# Designing an antibody against a KOW domain-containing protein

The target is a KOW domain-containing protein from a marine sediment metagenome, and the sequence used here may be just one domain of it. Its binding site is a patch of strands and loops rich in arginine and lysine.

Target sequence: MLEIAPASEFKLRPGMLVLGKVNHTQVPGKISRITRGEVVVDFSGTGYGFTKAMRRRNLQVVLTRKARII

The binder is an antibody Fv with a heavy chain (HC) and a light chain (LC).

Starting design: VH: EVQLVESGPGLVQPSQSLSITCTVSGFSLTNYIVHWVRQSPGKGLEWLGVIDSDGDTDYNAAFISRLSITKDNSKSQVFFKMNSLQPNDTAVYYCDRFDPFREEEVYWGQGTLVTVSA VL: DVLMTQSPLSLPVSLGDQASISCRSSQTFLEDDGSIYLEWYLQKPGQSPKLLIYKASNRKYGVPDRFSGSGSGTDFTLKISRVEAEDLGVYYCFQADEETFTFGGGTKLEIK

Predicted structure:
């Protein structure tokens, strides 16, 4: 059971687990970098095998104990 | 090598629409975000809008009522359309791409001059 | 919603002078990593804009060390310690945050 929240509610950091909107589908990935209003998300561990530059608005943070300490 | 090349009509009559194509090479539009910027004598550089890797867009509020950005990933092309041009829309129009993997790189097209006759 | 105000609008200099260009934002902004995504561009006549400074103070590779950026909060400065002919053109500050992208109005660096 995944609990998620909009990325806008968080200070994003590399290593955070997210769901990213890819081809109209929510795909799990991990933030690798954030810079200049762009979030680089690595989806390679999900069978998609790629990394994308994404906007924060297209991301949901997967709630973990570490994510909730913010 | 990353390249962006703008192709536009050059001259546009008042009240008509502007269509510009940004053809990219050396990267995939499915993985990167493309911005549009113009430079005019009266206002200098202005950010116009963005299309992200998934195709979602945002526009400068001053242009949102008349601007549309779309793309065709398989053709490596981004399409810029702006309606209801007036003489003060005369400008050089650019597409650009930031490299979020290397913070010091922004790739610009050469720009295309669009003149709206007075 | 963010306004970027540059001053001066025109900066006439002699070659070899110091030049100082100011950029003020209407809002304080920080990226999630604590960085300030404030950039400085030079546009020479007939060319596309060229990035000089990123993250307020970092020179892009290949930019001469006579260029320096500084500032924090809402106030940012680009300095050129010894102006050369190749430095002439229009300078723009630019900020990006998650939902806004805004250029300053520009500063024309020109020979007296």

All structures and binding effects below are computed, and none has been measured. Numbering runs sequentially along each chain, without an antibody numbering scheme. Binder residues carry HC or LC, while unprefixed residues belong to the target. Each candidate is built on and compared with the current lead, initially the starting design.

## CDR-H3 and the rim of the site

Would HC P100K with HC R102Y be worth keeping? No, predicted binding declines. In CDR-H3, HC P100 rests against V40 and hydrogen-bonds to R33 through its backbone, while HC R102 only grazes R33. The candidate cannot be placed reliably on the target. Lysine may suit this partly greasy, positively charged spot poorly, but either change could be responsible.

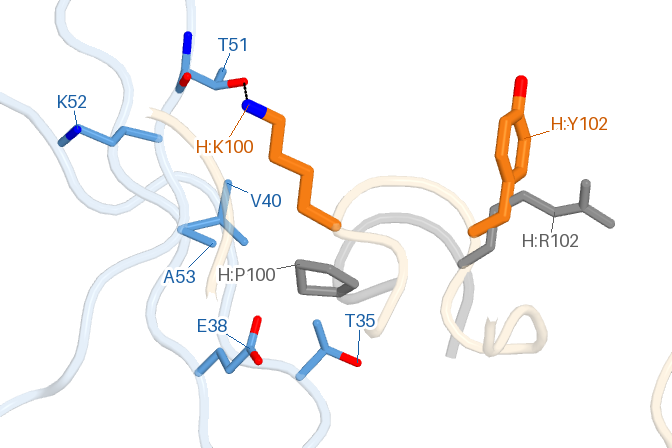
HC P100K and HC R102Y near V40, T51 and A53, with old side chains gray, new ones orange and target residues blue. Each close-up shows one of several predicted models, with close polar atoms joined by dashes; a bond that most other predictions lack is treated as absent in the text.

What is the expected affinity change for LC D33W? None to speak of. This CDR-L1 aspartate brushes I34, and the tryptophan merely brushes L12 instead. A large ring probably adds little without a surface to settle against, and the current lead stays.

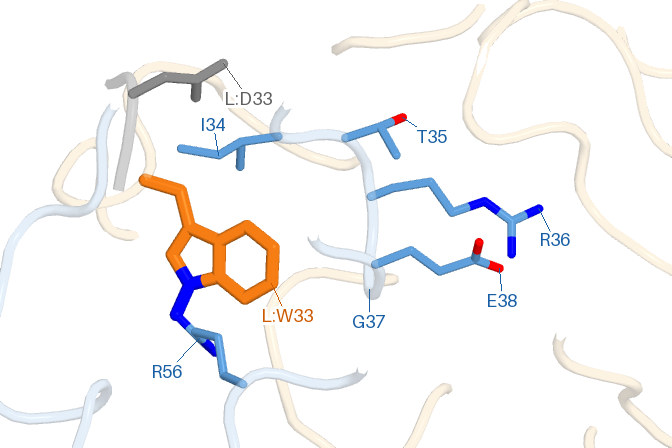
LC D33W near I34, R36 and R56, with the old binder laid onto the new pose.

Does HC F98Y with HC E103Q leave predicted affinity intact? No, it drops. In CDR-H3, HC F98 lies against T35 and R36, while HC E103 touches T35 and forms a salt bridge with R33. The candidate has no dependable pose. Glutamine cannot keep that charge pairing, which is a possible cause.

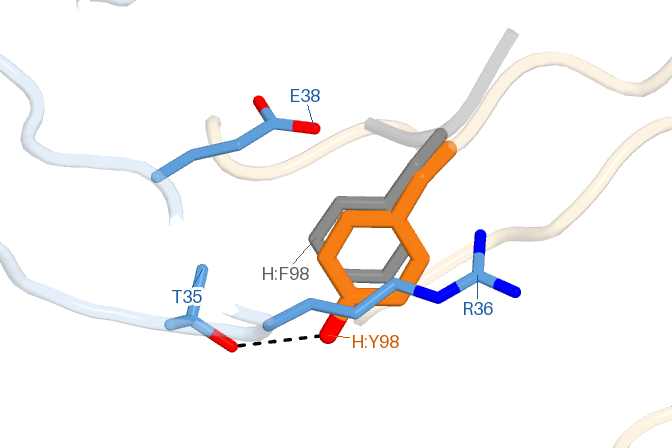
HC F98Y beside T35, R36 and E38.

Would adopting HC D58E and LC F101L help? Not especially; modelled binding barely changes. The longer acid in CDR-H2 keeps the salt bridges to R55 and R57, while the leucine in CDR-L3 gives up a faint touch on R36. Elsewhere, contacts with E38 and A53 appear as some with T35 and R36 fade, perhaps an even trade.

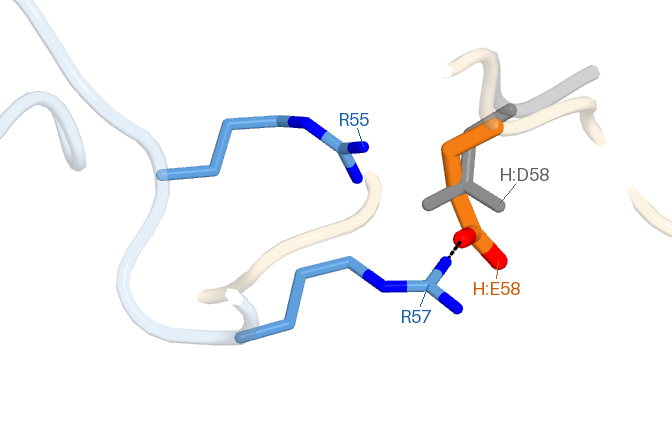
HC D58E beside R55 and R57.

How is affinity expected to respond to HC F101N with LC E98D? Hardly at all. HC F101 covers V40 and T51 and makes a backbone hydrogen bond to R33, whereas asparagine only skims R33. The CDR-L3 acid has no lasting contact in either form, and HC D56 gains a backbone hydrogen bond to R55. The ring's contacts seem dispensable here.

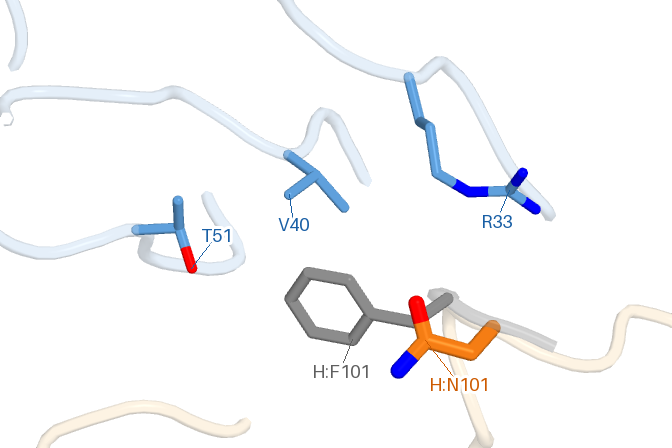
HC F101N near R33, V40 and T51.

Does predicted affinity survive HC D58E together with LC D32E? No, it falls, and the pose becomes uncertain. In the current lead, HC D58 pairs with R55 and R57. LC D32, in CDR-L1, nestles against L12, hydrogen-bonds to its backbone and pairs with R56. Since HC D58E was tolerated earlier, suspicion falls on LC D32E, whose extra carbon may misplace the carboxylate.

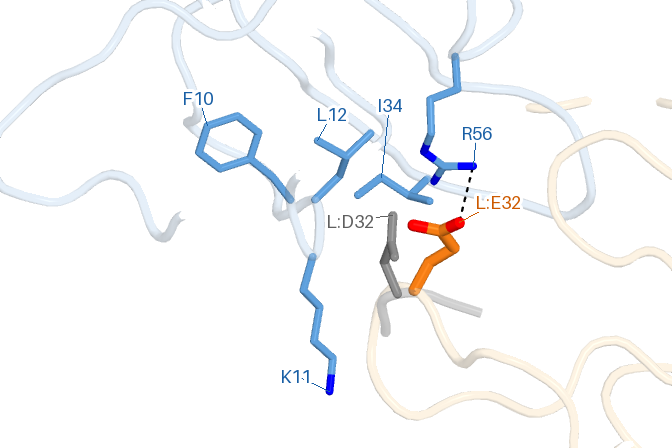
LC D32E near L12, I34 and R56.

## The surface from R33 to V40

Is HC F98Y with LC E31N worth adopting? Not especially; computed binding stays about level. Tyrosine keeps the ring against T35 and R36 and adds a hydrogen bond to T35. In CDR-L1, asparagine reaches the T35 backbone, where glutamate had no stable partner. New hydrogen bonds may only repay the cost of displacing water. Tolerance of this tyrosine also points to HC E103Q as the likelier cause of the earlier decline.

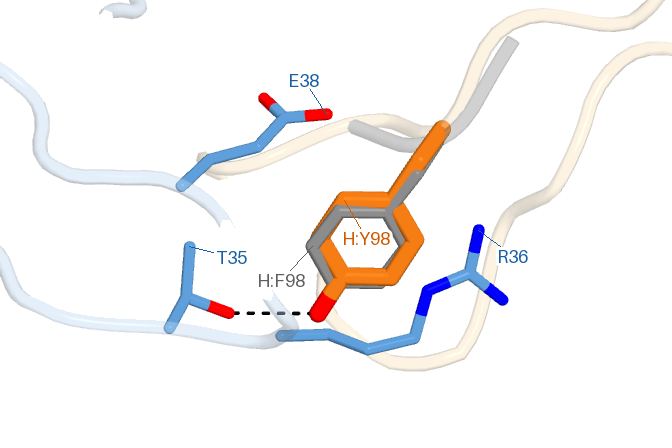
HC F98Y with T35, R36 and E38.

What affinity change is expected from HC T30S with LC E31Y? Essentially none. The CDR-H1 hydrogen bond to K52 comes from the backbone, so serine preserves it. The tyrosine makes a new hydrogen bond to the G37 backbone, and contacts with K21, E38 and A53 appear elsewhere. These additions do not explain the flat result, and the starting design remains the current lead.

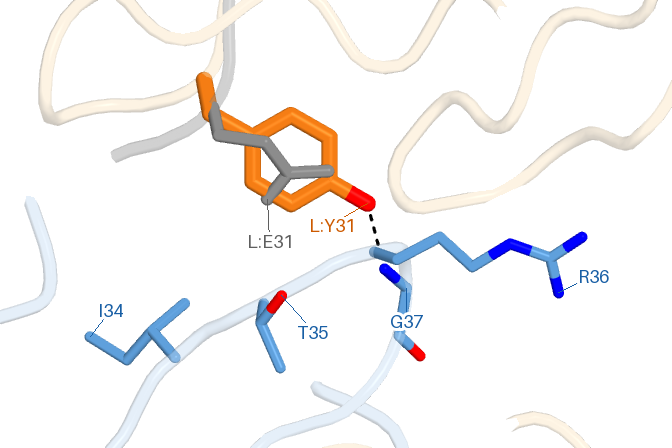
LC E31Y near T35, R36 and G37.

Do HC F98E and LC F94D leave modelled affinity intact? No, it drops sharply, and no trustworthy pose emerges. Both phenylalanines, in CDR-H3 and CDR-L3, lie against R36, which already has a salt bridge with LC E39. Acids might seem natural partners for arginine, but its flat guanidinium group also favors aromatic neighbors. The pair probably strips away that enclosure and crowds negative charges together.

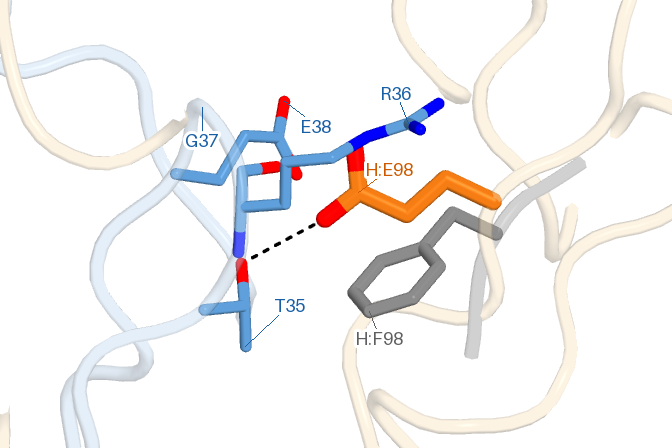
HC F98E beside T35, R36 and E38.

Would HC D58S with HC P100L be worth keeping? Yes, predicted binding improves, and this becomes the current lead. Serine replaces the salt bridges to R55 and R57 with hydrogen bonds. Leucine retains proline's contacts with R33 and V40 and also reaches A53, plausibly filling a nonpolar patch. Elsewhere, HC N31 hydrogen-bonds to K52 and HC H35 to E38, while some packing against T35 and V40 is lost. Neither change can be credited alone.

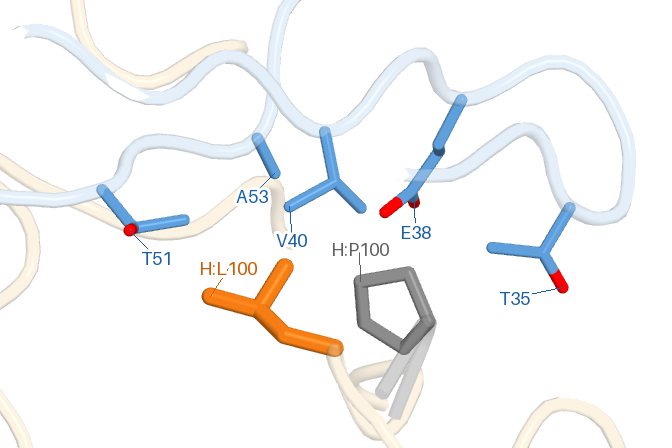
HC P100L near E38, V40 and A53.

What is the expected affinity change for LC F101Y? An increase, so it is carried forward. In the current lead, this CDR-L3 phenylalanine rests against G37. Tyrosine lies against R36 and hydrogen-bonds to its backbone, although HC D56 loses a bond to R55. As the only change, it earns the credit, probably because it keeps a ring while adding a well-placed hydroxyl.

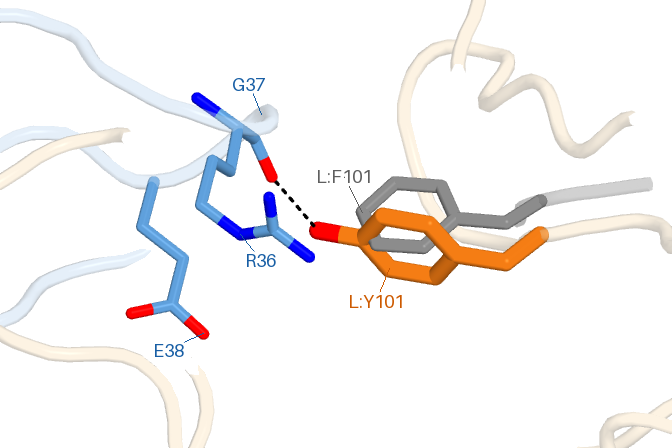
LC F101Y beside R36, G37 and E38.

Does HC F101Y with LC G34D leave predicted affinity where it was? No, it rises, and both changes join the current lead. HC F101 by now only grazes R33, whereas the tyrosine hydrogen-bonds to it through the binder's backbone. In CDR-L1, aspartate forms a salt bridge with K11, where glycine had no steady contact. LC E99 also reaches the R56 backbone, while HC L100 leaves A53. Either change, or both, may supply the gain.

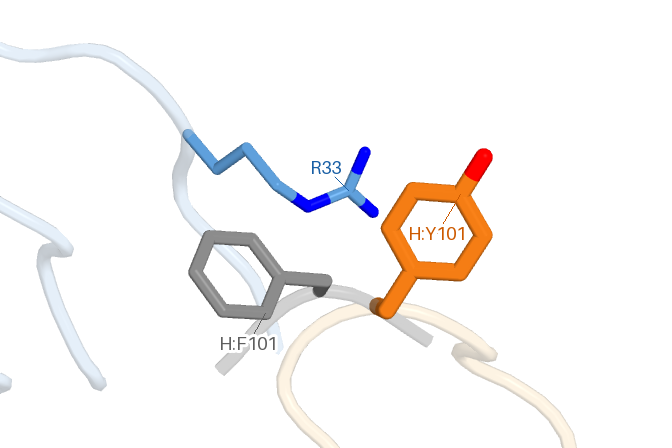
HC F101Y beside R33.

## The stretch from K52 to N58

Is HC I33L worth adopting by itself? Not especially; modelled binding is about the same. This CDR-H1 isoleucine touches E38, A53, M54 and R55, and leucine keeps all but M54. LC L30 gains contact with R56, while HC V50 loses R55 and LC E99 loses its bond to R56. The similarly sized side chains appear interchangeable, and the current lead stays.

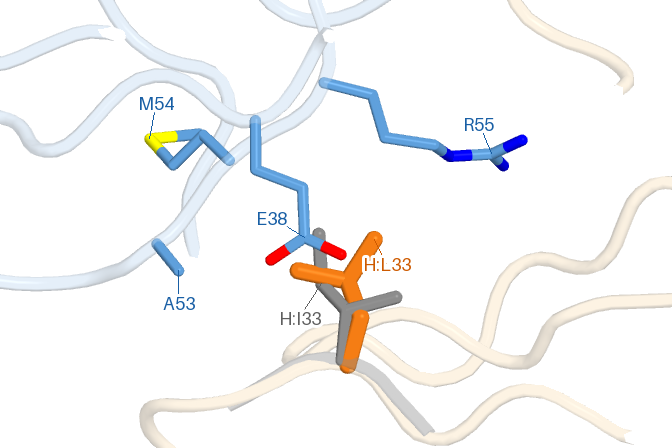
HC I33L among E38, A53, M54 and R55.

What is expected when HC I33L comes with HC D54V? An increase in affinity, and both are carried forward. Leucine again gives up M54, but the CDR-H2 valine now lies against it, replacing aspartate's hydrogen bond to the N23 backbone. HC S53 settles against K52, and the salt bridge from LC D34 to K11 disappears. Because leucine alone was neutral, the gain points to valine, at least alongside leucine. Its nonpolar side chain plausibly suits methionine better than an acid does.

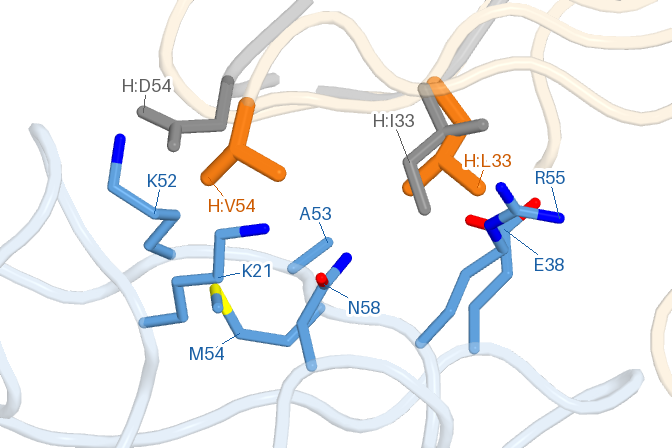
HC I33L and HC D54V near K52, A53, M54 and R55.

Does computed affinity hold with HC L33W and LC E39Q? No, it falls steeply, and the complex cannot be modelled with confidence. HC L33 sits among E38, A53 and R55, where tryptophan may be too bulky. LC E39, in CDR-L1, touches R36 and forms a salt bridge that glutamine cannot make. Either could account for the loss.

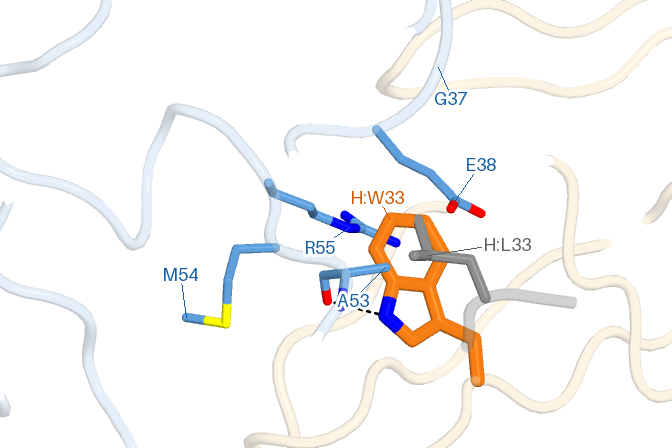
HC L33W near E38, A53 and R55.

Would HC S53Q with LC L30Q be worth keeping? No, predicted binding declines greatly, leaving no reliable pose. HC S53, in CDR-H2, fits against K52 and hydrogen-bonds to the A53 backbone. LC L30, in CDR-L1, lies along R56. Glutamine may be too long for the first position or too polar for the second.

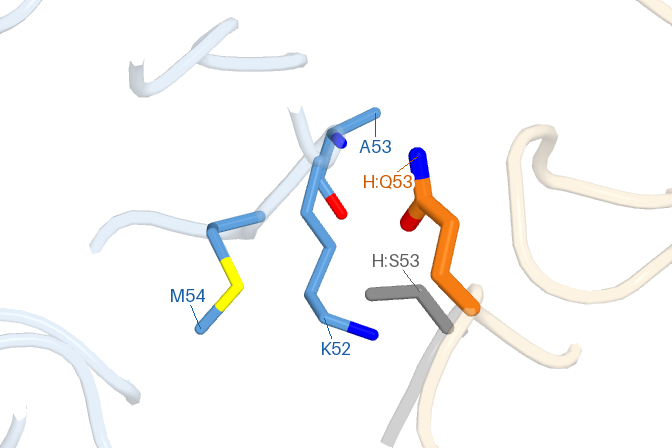
HC S53Q near K52, A53 and M54, with the variant laid onto the earlier design's pose.

What affinity change is expected for LC D32E with LC A96I? A decrease. Glutamate keeps the R56 salt bridge and still touches L12, but loses aspartate's hydrogen bond to the L12 backbone and its contact with I34. Neighboring LC D33 also loses its backbone bond to L12, though LC E98 gains a salt bridge with R56. In CDR-L3, isoleucine touches R36 as alanine did. Both candidates containing LC D32E fare worse, suggesting that the shorter acid fits better, although it is never changed alone.

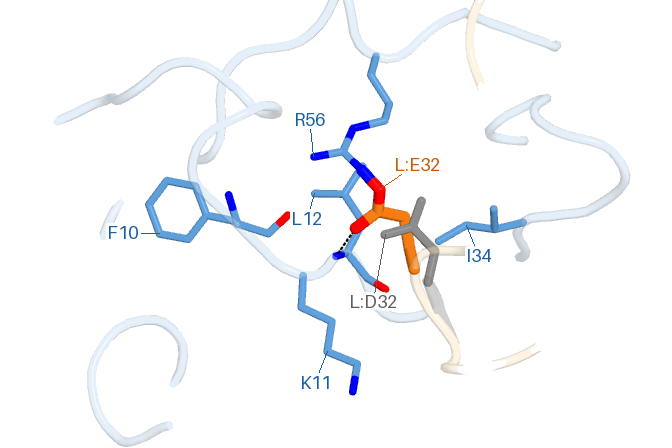
LC D32E with L12, I34 and R56.

## What this target wants

The best design carries HC I33L, HC D54V, HC D58S, HC P100L, HC F101Y, LC G34D and LC F101Y. It is predicted to bind far better than the starting design, with a confidently modelled interface.

Final design: VH: EVQLVESGPGLVQPSQSLSITCTVSGFSLTNYLVHWVRQSPGKGLEWLGVIDSVGDTSYNAAFISRLSITKDNSKSQVFFKMNSLQPNDTAVYYCDRFDLYREEEVYWGQGTLVTVSA VL: DVLMTQSPLSLPVSLGDQASISCRSSQTFLEDDDSIYLEWYLQKPGQSPKLLIYKASNRKYGVPDRFSGSGSGTDFTLKISRVEAEDLGVYYCFQADEETYTFGGGTKLEIK

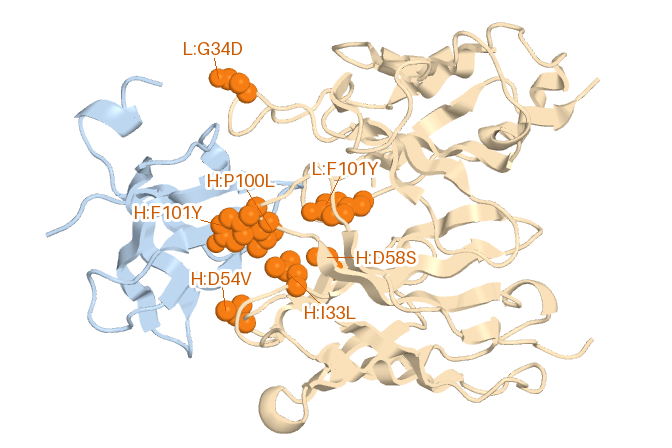
The whole final complex, with the target pale blue, the binder pale orange and side chains that differ from the start as orange spheres.

The predictions favor enclosing R36 with aromatic rings and an acid, as HC F98, LC Y37, LC Y101 and LC E39 do. The hydroxyl of LC Y101, within reach of the R36 backbone, is the likely source of the clearest single gain. They also favor moderately sized nonpolar side chains along the strands: HC L33 against A53 and R55, HC V54 against M54, and HC L100 against V40.

Short polar side chains suit the positions that meet the target's backbone, with LC D32 at L12 and HC S53 at A53. The basic surface does not need an acid everywhere, since HC S58 serves R55 and R57 with hydrogen bonds.

The predictions argue against swapping the rings around R36 for acids, neutralizing LC E39 or HC E103, and lengthening LC D32. Lysine at HC 100, tryptophan at HC 33 and glutamine at HC 53 or LC 30 also look risky. All of these warnings come from paired changes, so individual blame remains an inference.